The target, an HPr domain-containing protein from Candidatus Omnitrophota (possibly a single domain of it): MSKKVIVEVVIKNPQGLHARPAAMFVQIASKYNSNIALQKGEERVNGKSIMGILTLGIEQNAKVVLEADGDDAAEVVTELTQLLTKESME

The starting design, an 87-residue minibinder: NDNNMPPIKITVKFGEGGEEFNFIGKNLREAKVITKVAALLFKLADASRETLERELEKLIANYTESQKELAREVFYTIVDGLERAAQ

A model of the two together, with the target as the first chain:
Amino acid sequence: MSKKVIVEVVIKNPQGLHARPAAMFVQIASKYNSNIALQKGEERVNGKSIMGILTLGIEQNAKVVLEADGDDAAEVVTELTQLLTKESME
Amino acid sequence: NDNNMPPIKITVKFGEGGEEFNFIGKNLREAKVITKVAALLFKLADASRETLERELEKLIANYTESQKELAREVFYTIVDGLERAAQ
Repeated sequence: MSKKVIVEVVIKNPQGLHARPAAMFVQIASKYNSNIALQKGEERVNGKSIMGILTLGIEQNAKVVLEADGDDAAEVVTELTQLLTKESME
Repeated sequence: NDNNMPPIKITVKFGEGGEEFNFIGKNLREAKVITKVAALLFKLADASRETLERELEKLIANYTESQKELAREVFYTIVDGLERAAQ
């Protein structure tokens, strides 16, 4: 029943996952039914929560873990990984 | 330069406590191939091996040869692994 995809990725954007990219992340994540988590080190937040992502404080070159659990997990991870690996978010 | 991009580690899991499969995409293009195959297998989890093979070949019909090679590697790693675990 559980369908899970976990991606470890390094943030390439010099500005990290600041307000605009964080909003885009949540906008994409919210299109899908999967449960989504974003993790930096030991801190793990709900990937559909803008406040959670901003609180995580993701900077350039941070290694993050993106996890999606649900029937559309592979689809949402595909889109979010593309966002996280962009070298320019502007 | 794509050769300097960090690799993208992808883990695909079926069921809580179930089989876990690990892959590495050298870049975003490879990562997308891996996750597209995973999406197929999630969508058609109850299908026969024969049906899954047909659907894989449809999915990758327009991929480059290197992308097809990767897609098939991911597909058979997962399918063969799941079948072995089910015995």

The site had two parts. The binder's first strand paired through backbone hydrogen bonds with target residues S2, K4, E8 and I6, while its first helix lay against the target helix bearing A74, T78 and Q82. All structures and outcomes described here were computed, and none was measured experimentally. Each round made one change to the parent sequence, the best design up to that point.

## Round 1: A38G

A38G, in the binder's first helix, was predicted to be deleterious and was dropped. Alanine and glycine both only grazed target A74, so the contacts did not explain the result. Glycine's flexibility may have made the helix less stable.

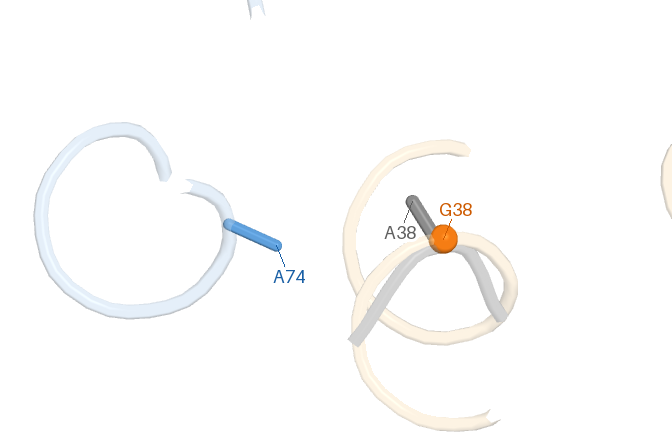
A38G beside target A74, with the old side chain in gray, the new one in orange and target residues in blue. Only one of the repeated predictions is pictured each time, with dashes for its possible hydrogen bonds; the discussion ignores those that don't recur across predictions.

## Round 2: L28R

Predicted binding was stronger with L28R, in the same helix, and this variant became the parent sequence. Leucine had rested against target T81 and Q82. Arginine formed hydrogen bonds to Q82 and T85 and lay against T85 and K86, so a long hydrogen-bond donor probably suited this polar patch better. Elsewhere, binder T35 and A39 settled against target T78 and A74, respectively, while binder K32 lost its hydrogen bond to Q82.

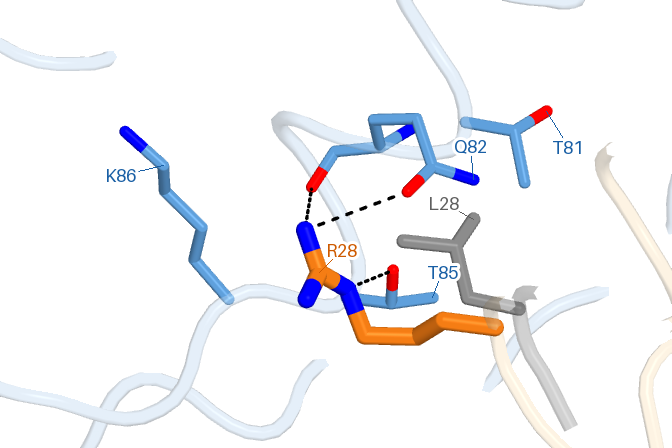
L28R with target T81, Q82, T85 and K86.

## Round 3: P6Y

The calculation strongly disfavored P6Y, in the loop before the binder's first strand, and proline stayed. In the parent sequence, proline had brushed target K12. Tyrosine brushed target T85 instead, and binder A39 lost its packing against target A74. These small shifts hardly accounted for so large an effect, but proline's rigid ring may have helped position the strand.

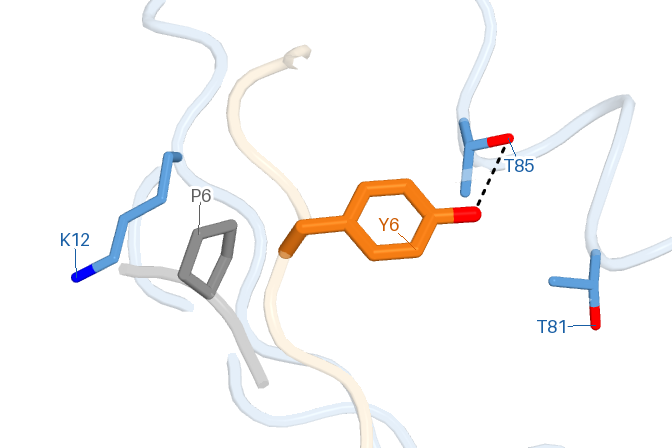
P6Y with target K12, T81 and T85.

## Round 4: K9I

K9I, in the binder's first strand, was predicted to be neutral and was not adopted. Isoleucine gave up lysine's salt bridge to target E8 but kept the backbone hydrogen bond and packing with that residue. The salt bridge therefore appeared dispensable.

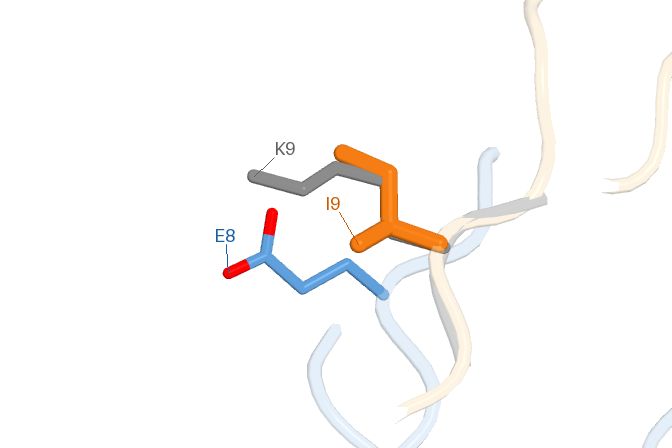
K9I beside target E8.

## Round 5: K13I

Farther along the strand, K13I was predicted to stabilize the complex and was carried forward. Both residues packed against target K4 and shared a backbone hydrogen bond with it, but lysine had also placed two positive charges close together. Isoleucine probably relieved that repulsion, and its branched side chain is well suited to strands.

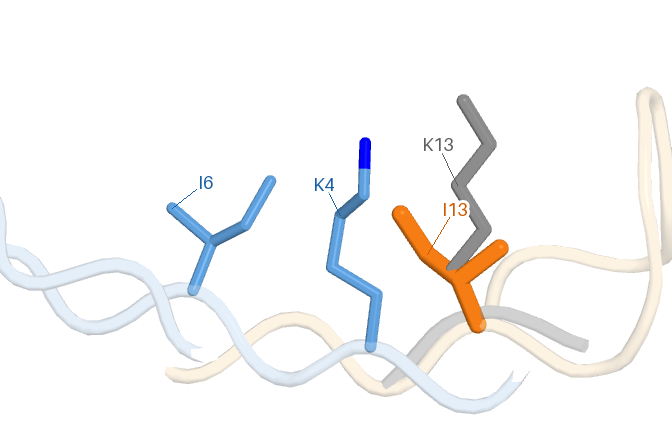
K13I with target K4 and I6.

## Round 6: A45R

The loop change A45R made the design less likely to bind, by the model, and was discarded. Alanine had made no persistent contact with the target, whereas arginine reached target M1. However, binder F42 lost its packing against target K4, which may have outweighed the added contact.

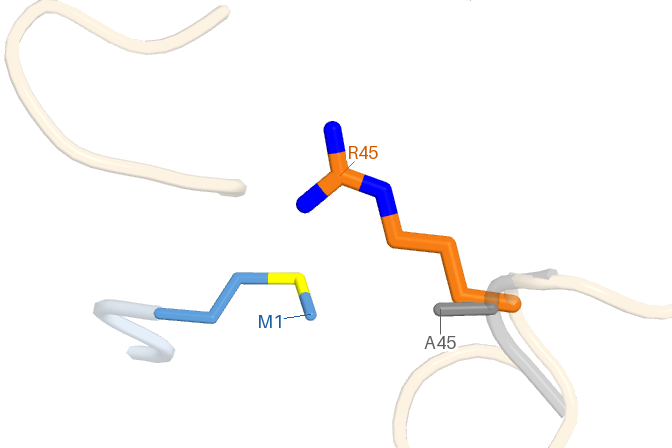
A45R beside target M1.

## Round 7: I8N

Predicted binding was weaker with I8N, so this strand position kept its isoleucine. That side chain had nestled against target V9, while asparagine only skimmed V7, E8 and V9. Binder F14 gained contact with target K3, but apparently too little to offset the loss of hydrophobic packing.

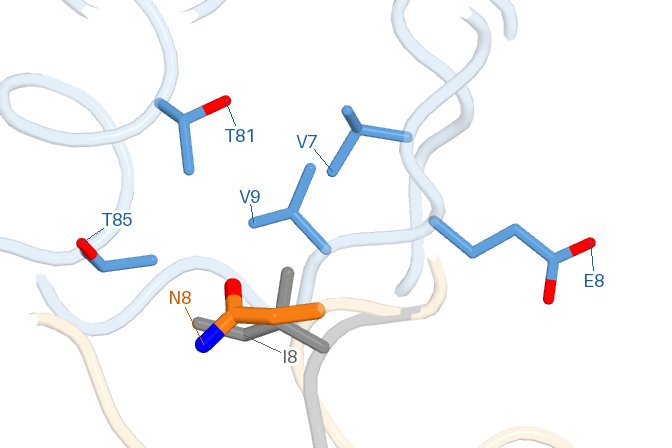
I8N with target V7, E8, V9, T81 and T85.

## Round 8: K9E

The charge reversal K9E was predicted to destabilize the complex and was rejected. The backbone hydrogen bond to target E8 survived, but packing against E8 gave way to a close approach of negative charges. Since uncharged isoleucine had been tolerated here, repulsion was a likelier cause than the absence of lysine.

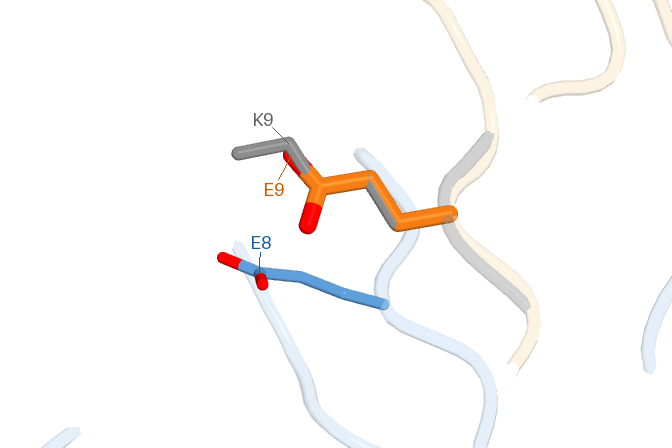
K9E beside target E8.

## Round 9: I10S

I10S, in the middle of the paired stretch of strand, was disfavored by the calculation and set aside. Isoleucine had packed against target V7, whereas serine made only glancing contact with I6 and V7. Binder F42 also lost its packing against target K4. A small polar side chain probably covered the hydrophobic valine poorly.

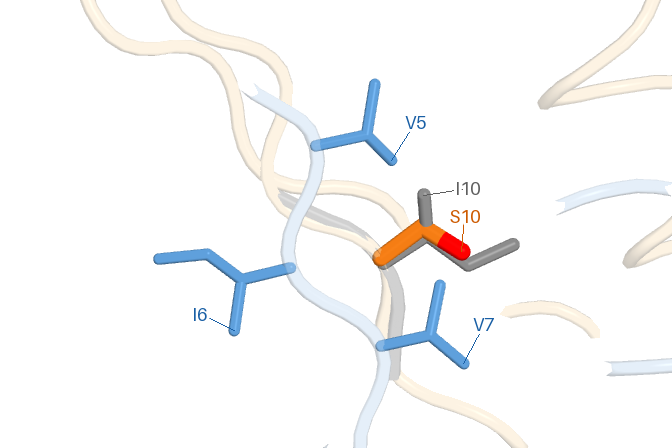
I10S with target V5, I6 and V7.

## Round 10: V12I

The strand change V12I was predicted to be beneficial and entered the parent sequence. Valine and isoleucine alike scarcely reached target K4, so direct contacts offered no explanation. Binder F14 did gain packing against target K3, suggesting that the extra carbon may have adjusted how the strand sat.

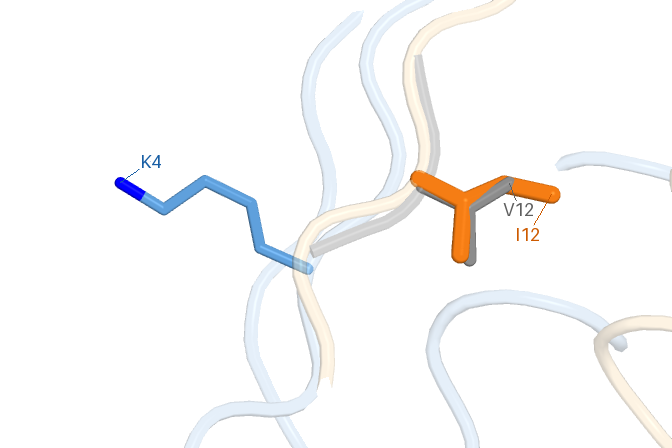
V12I beside target K4.

## Round 11: I10V

I10V left predicted binding about the same, and the parent sequence was retained. Valine lay against target V7 as isoleucine had. Taken with the serine variant, this suggested that the position needed a hydrophobic side chain but allowed some latitude in size.

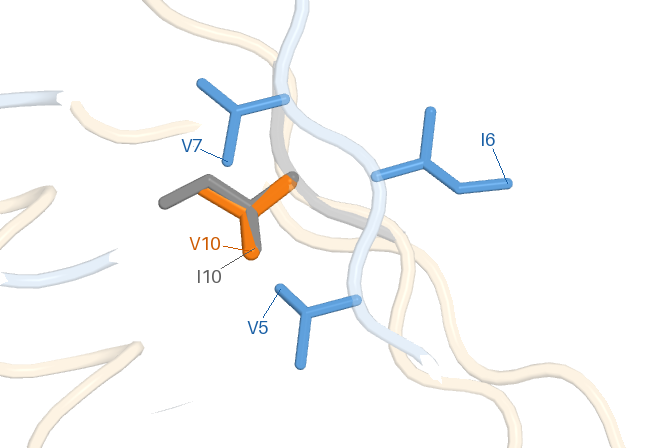
I10V with target V5, I6 and V7.

## Round 12: G18L

Predicted binding was far weaker with G18L, in the loop after the binder's first strand, and glycine was kept. Glycine had lightly touched target S2, while leucine found no lasting partner. Binder F14, F42 and A45 lost their packing against target K3, K4 and M1, respectively, although binder I13 gained contact with target I6 and binder R28 with target Q82. Glycine may have permitted a loop shape that seated the binder against the target's N-terminus.

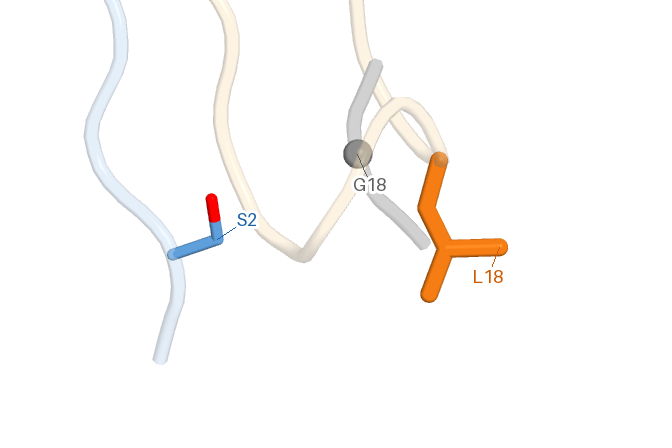
G18L with target S2.

## Round 13: N1H

At the binder's own N-terminus, N1H was predicted to be neutral and was not taken up. Neither asparagine nor histidine made sustained contact with the target, consistent with a position outside the interface.

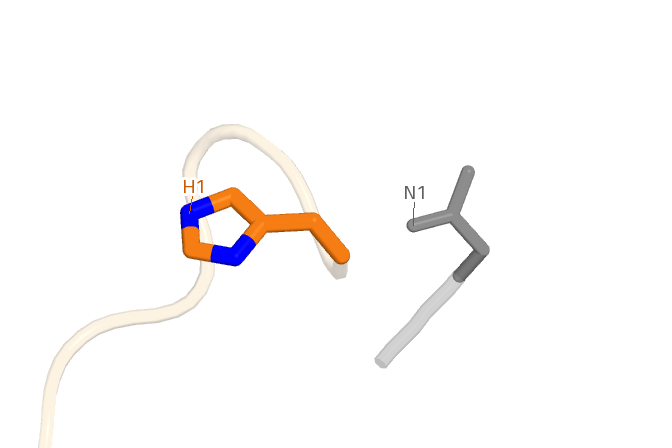
N1H, with the old binder laid onto the new pose and no target residue near enough to draw.

## Round 14: F42I

F42I, in the binder's first helix, was predicted to be deleterious, and phenylalanine remained. It had bridged both parts of the site, contacting target K3, K4 and V5 in the strand and A74 in the helix, with a backbone hydrogen bond to K3. Isoleucine kept only the packing against K3, and binder A39 shifted from target A74 to E75. The smaller side chain seemed unable to span the space that the ring had filled.

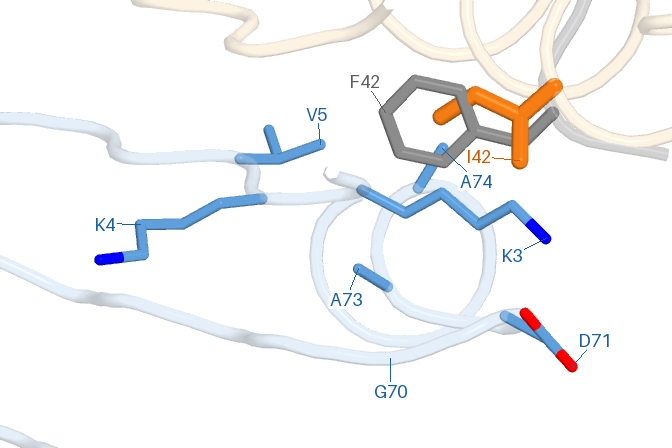
F42I with target K3, K4, V5, G70, D71, A73 and A74.

## Round 15: E16R

The calculation neither favored nor disfavored the loop change E16R, so the parent sequence stood. Glutamate had leaned on target M1, which arginine only grazed. Neither that packing nor the sign of the charge appeared to matter much.

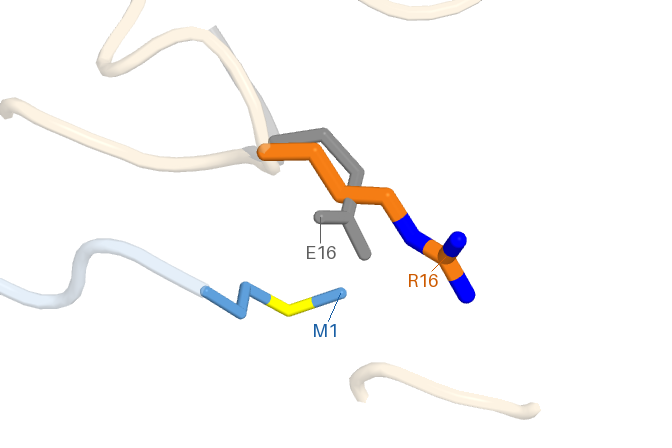
E16R beside target M1.

## Round 16: K36A

With the helix change K36A, the design was about as likely to bind, by the model, and lysine was retained. Alanine preserved little of lysine's contact with target T78. Binder K32 and T35 also lost packing against target Q82 and T78, respectively, while binder A39 gained it against target E75. This stretch of helix appeared to tolerate some rearrangement.

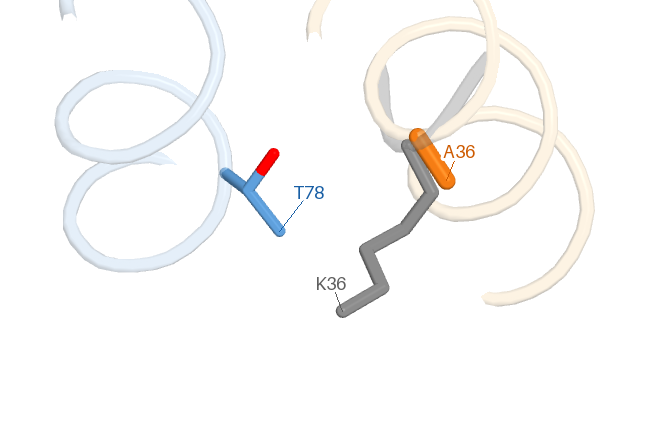
K36A beside target T78.

## Round 17: T35L

T35L, at the adjacent helix position, was predicted to be neutral and was not carried forward. Threonine had both touched and hydrogen-bonded to target T78. Leucine lost the bond but packed against V77 as well as T78, while binder K36 lost its packing against T78. The added hydrophobic contact may have roughly balanced these losses.

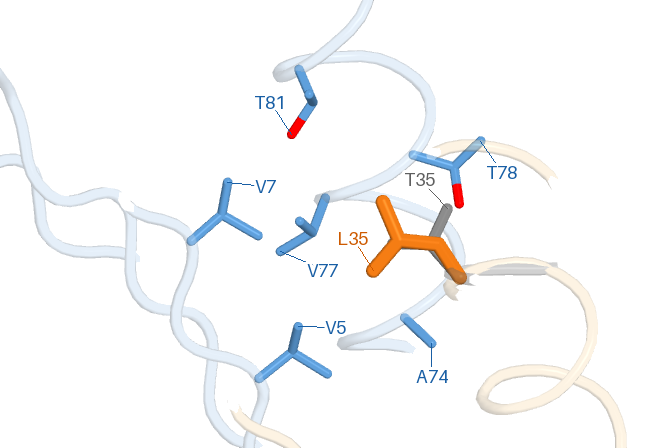
T35L with target V5, V7, A74, V77, T78 and T81.

## The resulting design

The best design overall had this sequence: NDNNMPPIKITIIFGEGGEEFNFIGKNRREAKVITKVAALLFKLADASRETLERELEKLIANYTESQKELAREVFYTIVDGLERAAQ

It combined L28R, K13I and V12I. Its predicted binding was far stronger than that of the starting design, and its interface was modelled with confidence.

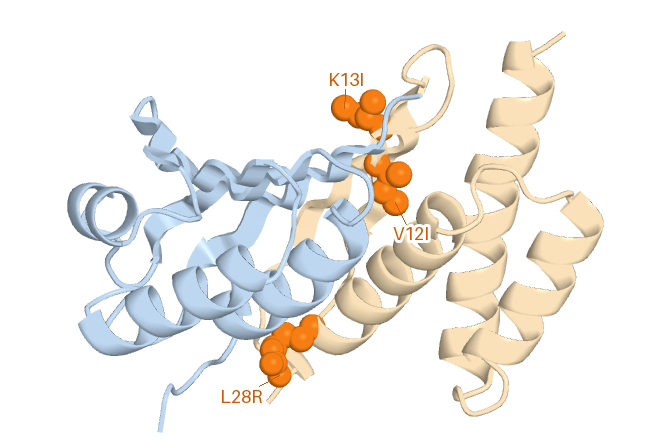
The whole final complex, with the target in pale blue, the binder in pale orange and side chains that differ from the start as orange spheres.

Against this target, the predictions favored a binder strand whose backbone, at positions 9, 11, 13 and 15, paired with target E8, I6, K4 and S2. They favored hydrophobic side chains at binder positions 8 and 10 to cover target V9 and V7, and isoleucine over valine at position 12. Avoiding like charges across the strands seemed to matter more than making a salt bridge: isoleucine was preferred to lysine opposite target K4, and either was preferred to glutamate opposite target E8.

On the binder helix, the predictions favored arginine at position 28, hydrogen-bonding to target Q82 and T85, and an aromatic ring at position 42, spanning the target's strand and helix. Binder positions 1, 16, 35 and 36 tolerated the replacements tried. The calculation disfavored small polar residues at positions 8 and 10, glycine at 38, arginine at 45 and, most strongly, bulky replacements for the binder's loop residues P6 and G18.